# Fitting a minibinder to a Paenibacillus FeS cluster biogenesis protein

How can a small helical protein cover a greasy patch that is bordered by charge? Burying nonpolar surface is favorable, but any polar group that loses its water in the process needs a new partner. This site, on an FeS cluster biogenesis domain-containing protein from Paenibacillus, poses that problem to a 70-residue minibinder. All structures here are computed, and every verdict on binding is a prediction drawn from them, not a measurement.

Target sequence: MIIQLSPEADLKLKEMLGSRPGAVRLIYDTEGCGCAVNGVPGLQVVDGAADGDTVIQTNASIPLVIHGKQEVFFEEELKLDLHAGTASFRLTSRNQTYGTNIIATDTRV

Starting binder: SNMNPREERYFRRGLREVIRRLGVRFSDDELRLIRRKHIDLLELYPGVWTYEETEQMVEIIVRKVLKKQQ

Computed backbone of the complex, before any changes:
């Protein structure tokens, strides 16, 4: 699984990560609907990879991970962009748009 | 990591319908992979799945496995 970040997306996530050790996790978020087939992509800043996470191959300056069982929801090659002047991300592939208003949430304590 | 009888029935029906609709064939190894991925999702998303949810999820898995054939 590969995600290419725009320079703006990489910088924004690096700034959110700050000086603390950590990673960014791509998630398939079902909390809003309670239905597995109607999830949306999300981003979390986390302390590190959890059990069952796999490393996403990326051009990013920071580590990127996903729960391995959630890889099925995404294509093998994705692009992550940042809308200019915002904190809103867009996740796409050659074939589709996965989300256009993705917010990264820092979940570190 | 086993399916209960309702889950098993829905999975087999859903897989047969998706295979028929897409006109695809899988090896025994690929069929085992599809089943394992489905069980993984049942574990991640506990609860009672409808047949419609099951068929939609099976299609997601089938399309992912088809992409790996290329």
């Amino acid at each position: 699984m590969i995600i290419q970040l725009s320079p703006e997306a990489d910088l924004k996530l690096k700034e959110m990560l700050g000086s603390r050790p950590g990673a960014v996790r791509l998630i398939y978020d079902t909390e809003g609907c309670g239905c597995a087939v109607n999830g949306v992509p999300g981003l979390q800043v986390v302390d590190g990879a959890a059990d069952g996470d796999t490393v996403i191959q990326t051009n990013a300056s920071i580590p990127l991970v996903i729960h391995g069982k959630q890889e099925v929801f995404f294509e093998e090659e994705l692009k992550l962009d940042l809308h200019a002047g915002t904190a809103s991300f867009r996740l796409t592939s050659r074939n589709q748009t996965y989300g256009t208003n993705i917010i990264a949430t820092d979940t570190r304590v | 990591s086993n399916m209960n009888p309702r889950e098993e029935r829905y999975f087999r029906r859903g897989l047969r319908e998706v295979i028929r609709r897409l006109g695809v064939r899988f090896s025994d190894d690929e069929l085992r992979l599809i089943r394992r991925k489905h069980i993984d999702l049942l574990e991640l998303y506990p609860g009672v799945w409808t047949y419609e949810e099951t068929e939609q999820m099976v299609e997601i898995i089938v399309r992912k496995v088809l992409k790996k054939q290329q």

The target offers nonpolar surface at Ala36, Val37, Val72 and Phe73, and charges at Lys69, Glu71, Glu75 and Glu76. The binder meets the site with helix 2, helix 3 and the loop between them. Each step mutates the current lead, meaning the best design so far, and is judged against it. All mutations are in the binder.

## 1. Met57Val/Lys64Arg

Q: Is the Met57Val/Lys64Arg variant predicted to outperform the starting design at binding?

A: Yes, it is predicted to outperform it. In helix 3, Met57 rests against target Ala36, Val37 and Phe73, whereas the shorter valine only grazes Ala36 and Val37. Arg64 gives up lysine's salt bridge to target Glu76, but keeps its contact with Val72 and its hydrogen bond to the Phe74 backbone. It adds a bond to the target's Val72 backbone and packing against Phe74 and Glu75. Neither mutation can be credited alone, and both pass into the current lead.

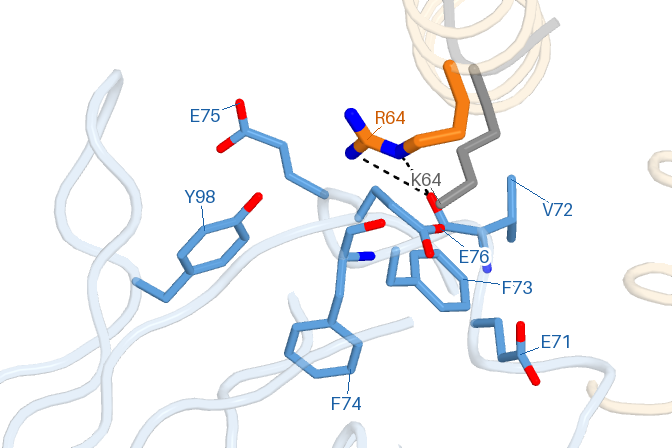
Lys64Arg beside target Val72, Phe74, Glu75 and Glu76, with the old side chain gray, the new one orange and target residues blue. Only one of the repeated predictions is pictured each time, with dashes for its possible hydrogen bonds; only those that persist from model to model count as bonds in the text.

## 2. Arg64Ile

Q: Assume Arg64Ile is introduced. Is binding predicted to drop?

A: Yes, it is predicted to drop sharply, and Arg64 stays. The variant cannot be placed reliably on the target, so its contacts are unknown. Isoleucine cannot make arginine's hydrogen bonds to the target backbone, and its short, branched shape may leave it unable to compensate.

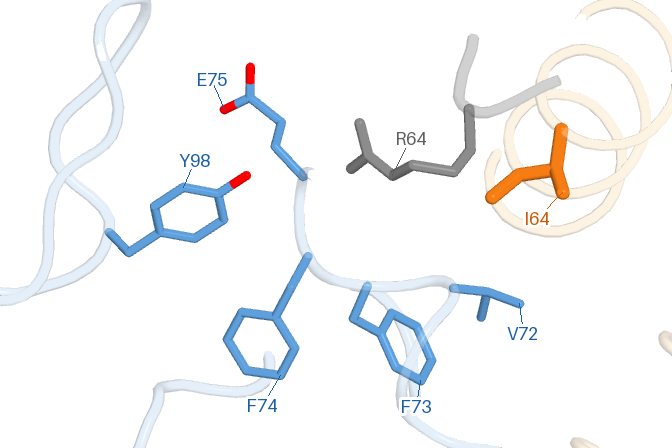
Arg64Ile near target Val72, Phe73, Phe74 and Glu75.

## 3. Arg64Met

Q: Is the Arg64Met variant expected to keep, gain or lose binding?

A: It is expected to lose binding, and is set aside. Methionine still lies against target Val72, Phe74 and Glu75, but the backbone hydrogen bonds are gone. A flexible nonpolar chain apparently offers too little in exchange.

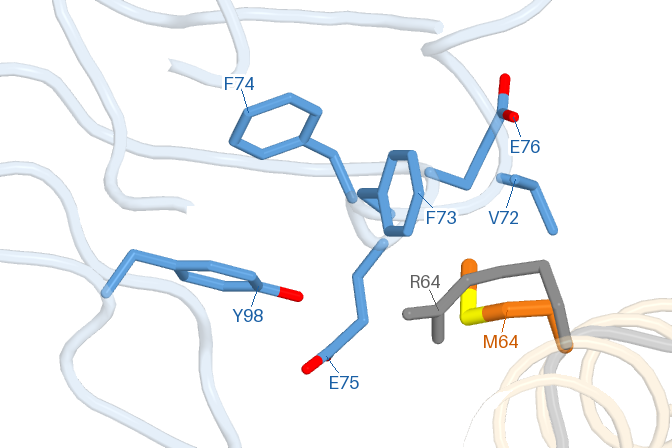
Arg64Met near target Val72, Phe74 and Glu75.

## 4. Gln56Lys

Q: Good or bad for predicted binding: Gln56Lys?

A: Neither, so the current lead stands. Both side chains touch target Val37 from helix 3. Their similar hydrocarbon stems probably supply that contact, and the added charge finds no partner on the target.

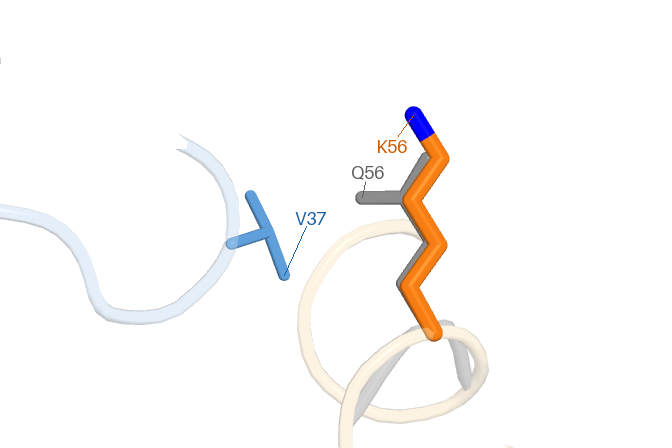
Gln56Lys beside target Val37.

## 5. Glu53Val

Q: Can the Glu53Val variant out-bind the current lead in the predictions?

A: No, it is predicted to roughly tie, and Glu53 stays. This helix 3 position trades a contact with target Cys35 for one with target Val37, which appears to be an even exchange.

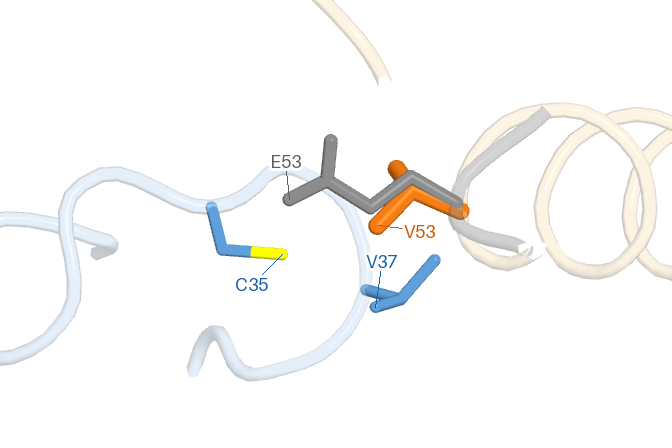
Glu53Val with target Cys35 and Val37.

## 6. Tyr45Leu

Q: Does the Tyr45Leu variant outperform the current lead at modeled binding?

A: No, it underperforms by a wide computed margin and is dropped. From the binder's loop, Tyr45 nestles against target Thr30, Ala36 and Phe73 and hydrogen-bonds to Gln70. With leucine, no dependable bound arrangement emerges. Losing the broad ring, the hydroxyl or both could be responsible.

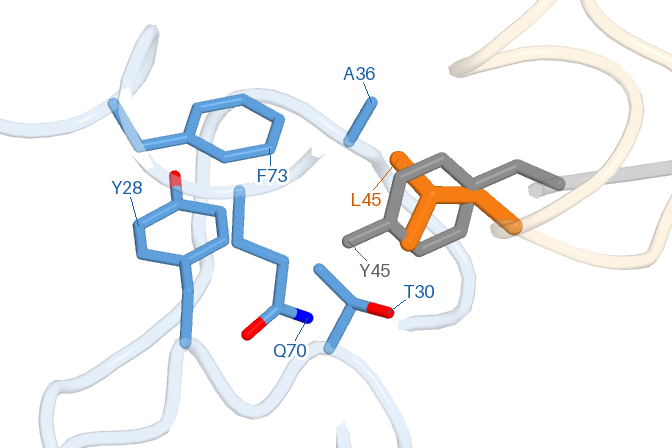
Tyr45Leu among target Tyr28, Thr30, Ala36, Gln70 and Phe73.

## 7. Gln56His

Q: Suppose Gln56His is made. Is binding predicted to fall?

A: No, it is predicted to stay about level, and Gln56 is retained. Histidine touches target Val37 as glutamine does, and binder Glu53 now reaches that residue too. Together with step 4, this suggests that position 56 tolerates varied polar side chains.

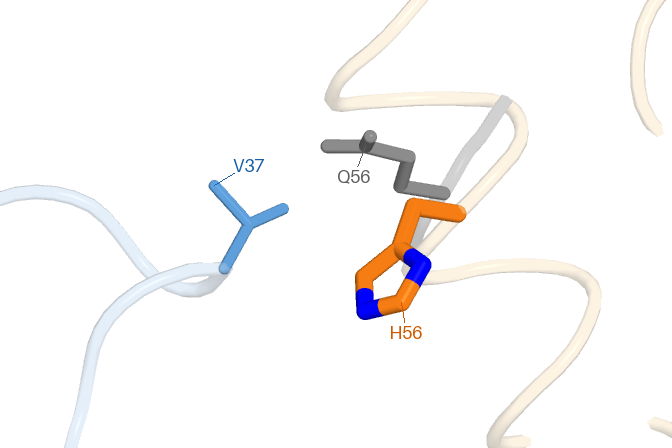
Gln56His beside target Val37.

## 8. Leu41Gln

Q: Should we expect the Leu41Gln variant to keep, gain or lose binding?

A: A heavy loss is predicted, so Leu41 stays. This helix 2 leucine sits against target Val72 and Phe73, while the variant has no trustworthy modeled placement. Glutamine is similar in size, but its amide is probably costly to bury against such nonpolar neighbors.

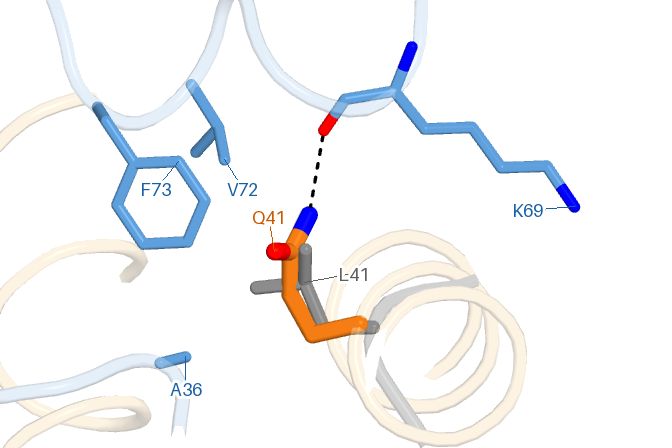
Leu41Gln with target Ala36, Lys69, Val72 and Phe73.

## 9. Asp40Pro/Val57Ile

Q: Is Asp40Pro/Val57Ile good or bad for predicted binding?

A: Very bad in the prediction, and neither mutation is kept. In the current lead, Asp40 leans on target Lys69, and Val57 brushes target Ala36 and Val37. How the variant would sit is uncertain. Proline lacks a backbone NH and may distort helix 2, but its effect cannot be separated from isoleucine's.

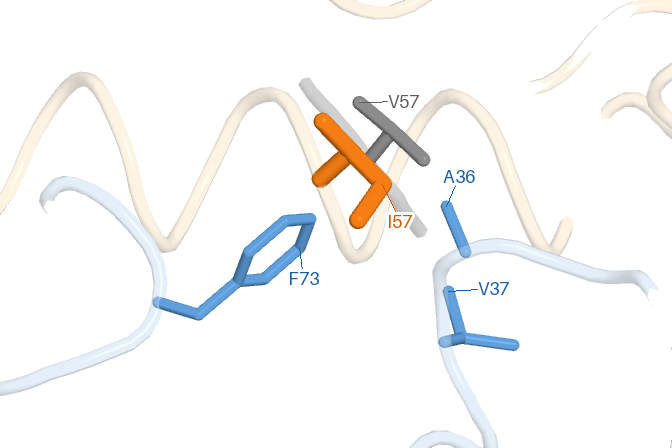
Val57Ile near target Ala36, Val37 and Phe73.

## 10. Arg64Tyr

Q: Can the Arg64Tyr variant out-bind the current lead, as modeled?

A: Yes, it is predicted to, and Tyr64 joins the current lead. Arginine's hydrogen bonds to the backbone of target Val72 and Phe74 disappear, and tyrosine lies against target Glu71 and Val72. Those bonds are therefore dispensable here. A broad, rigid ring may repay their loss through packing in a way that methionine and isoleucine do not.

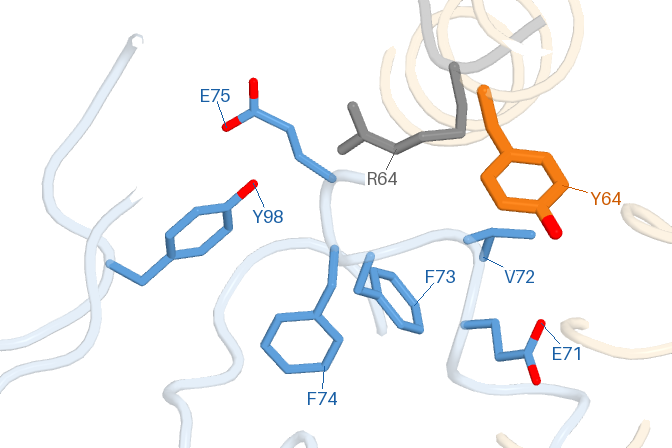
Arg64Tyr beside target Glu71, Val72, Phe74 and Glu75.

## 11. Lys67Arg

Q: Is the Lys67Arg variant expected to outperform the current lead at binding?

A: Yes, it is expected to, and Arg67 is carried forward. Near the end of helix 3, Lys67 forms a salt bridge with target Glu75. Arginine instead rests along Glu75 and hydrogen-bonds to the target's Phe74 backbone. The gain may come from engaging that backbone again after position 64 has released it.

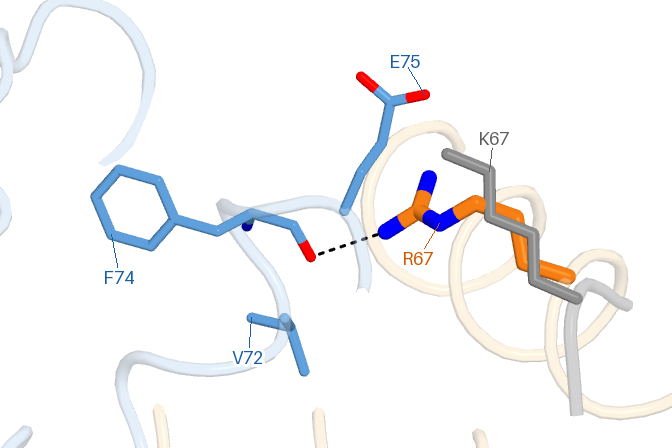
Lys67Arg with target Val72, Phe74 and Glu75.

## 12. Gly14Ala/Val24Ala

Q: Assume Gly14Ala/Val24Ala is introduced. Is binding predicted to drop?

A: No, it is predicted to hold roughly steady, and the current lead is unchanged. Position 14 lies in binder helix 1 and position 24 in a loop. Neither makes lasting contact with the target before or after.

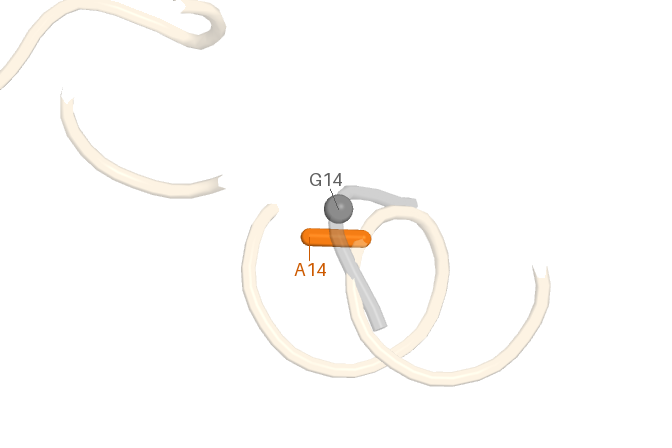
Gly14Ala, with no target residue near enough to be drawn.

## 13. Leu41Gln

Q: With Tyr64 and Arg67 now in the binder, is Leu41Gln expected to keep, gain or lose binding?

A: It is expected to lose a great deal, and is again discarded. This time the variant can be placed: glutamine touches target Phe73 and hydrogen-bonds to the target's Lys69 backbone, but loses leucine's contact with Val72. The new bond seems a poor substitute for nonpolar packing.

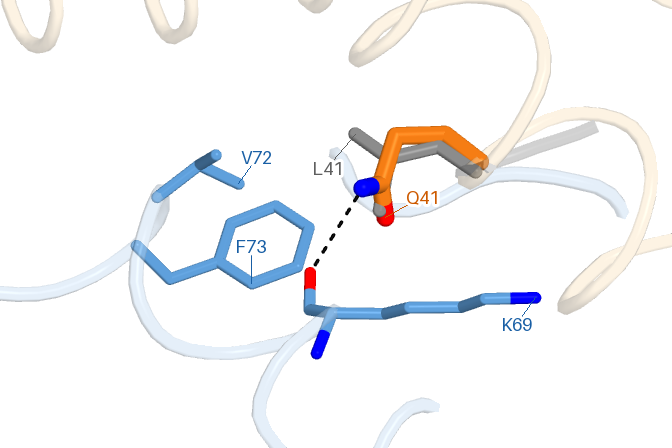
Leu41Gln beside target Lys69, Val72 and Phe73.

## 14. Phe26Leu/Gln69Arg

Q: Good or bad for computed binding: Phe26Leu/Gln69Arg?

A: Neither, and the pair is not adopted. Binder positions 26, in a loop, and 69, at the end of helix 3, have no persistent target contact in either form. Binder Leu44 picks up a contact with target Gln70, without evident benefit.

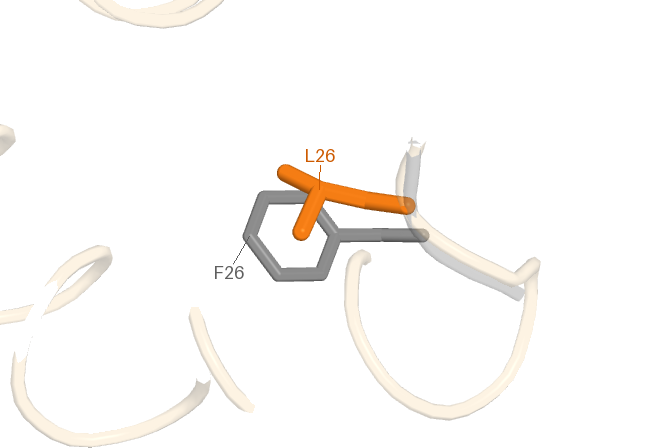
Phe26Leu, with no target residue close enough to appear.

## 15. Glu43Lys/Ile60Val

Q: Can the Glu43Lys/Ile60Val variant beat the current lead's predicted binding?

A: No, it is predicted to fall short, and is set aside. Glu43 in helix 2 forms a salt bridge with target Lys69, whereas the like-charged lysine finds no stable partner. Val60 keeps isoleucine's contacts with target Val72 and Phe73 using a smaller side chain, and binder Leu44 gains a contact with target Gln70. The lost charge pair is a plausible cause, though thinner packing may contribute.

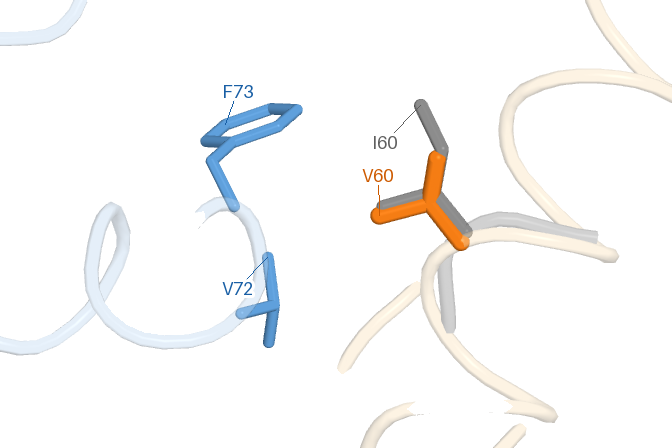
Ile60Val beside target Val72 and Phe73.

## 16. Asp40Glu/Lys68Val

Q: Does the Asp40Glu/Lys68Val variant outperform the current lead at predicted binding?

A: No, it is predicted to underperform, so neither mutation stays. Glu40 touches target Lys69 as aspartate does, while Val68 forfeits lysine's salt bridge to target Glu76 and leaves the interface. That loss is the likelier explanation, although neither mutation is tested alone.

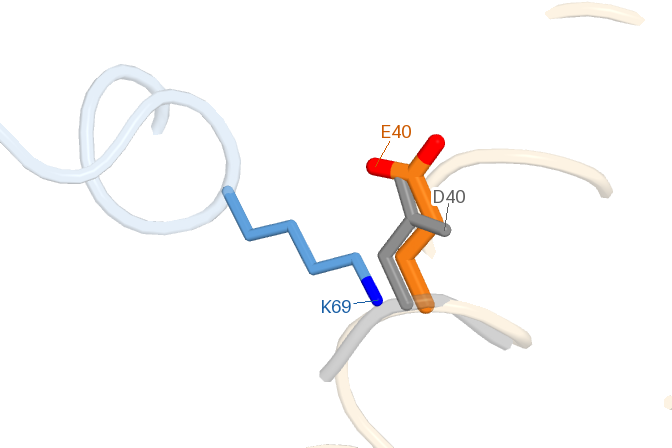
Asp40Glu beside target Lys69.

## 17. Phe26Leu/Leu41Gln

Q: If Phe26Leu/Leu41Gln is introduced, is binding predicted to drop?

A: Yes, it is predicted to drop steeply, and the current lead stands. Position 26 remains off the interface. Gln41 again touches target Phe73 and bonds to the target's Lys69 backbone while losing Val72. Since Leu41Gln alone causes a large loss in step 13, it probably accounts for this one.

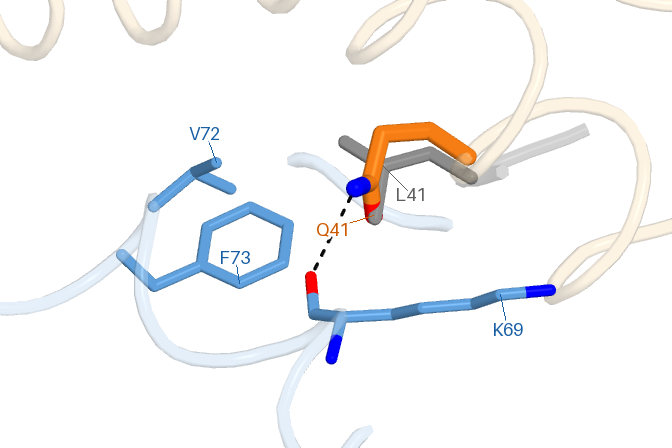
Leu41Gln with target Lys69, Val72 and Phe73.

## 18. Lys37Trp

Q: Is the Lys37Trp variant expected to keep, gain or lose binding?

A: A large loss is expected, and Lys37 stays. From helix 2, the lysine touches target Val72. Tryptophan keeps that contact and adds target Lys69, but binder Tyr64 loses touch with target Glu71. The bulky ring may shift the fit, though the contacts alone do not explain so large a drop.

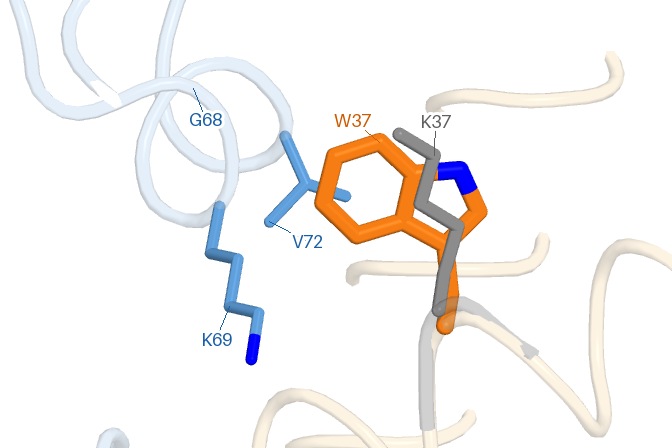
Lys37Trp near target Gly68, Lys69 and Val72.

## The resulting design

The best design overall is the lead from step 11. It carries Met57Val/Lys64Tyr/Lys67Arg relative to the start and is predicted to bind far better, with a confidently modeled interface.

Final binder: SNMNPREERYFRRGLREVIRRLGVRFSDDELRLIRRKHIDLLELYPGVWTYEETEQVVEIIVRYVLRKQQ

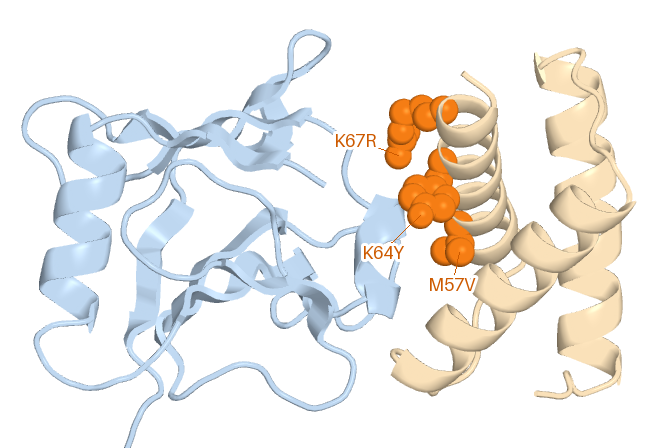
The whole final complex, with the target pale blue, the binder pale orange and side chains that differ from the start shown as orange spheres.

## What this target wants

At the center of the site, the predictions favor nonpolar and aromatic side chains. Binder Leu41 covers target Val72 and Phe73, alongside binder Ile60. Binder Tyr45 combines ring packing with a hydrogen bond to target Gln70. At binder position 64, tyrosine against target Glu71 and Val72 ranks above arginine, with methionine lower and isoleucine far lower. With that tyrosine in place, position 67 favors an arginine that reaches the target's Phe74 backbone.

At the rim, the predictions favor complementary charges: binder Glu43 opposite target Lys69, and binder Lys68 opposite target Glu76. The evidence for both comes from paired mutations and is less certain. The changes tried at binder positions 53 and 56, and away from the interface, make little predicted difference.

The predictions argue for avoiding a polar amide at binder position 41, leucine at 45, a short branched chain at 64 and tryptophan at 37, and probably proline within helix 2.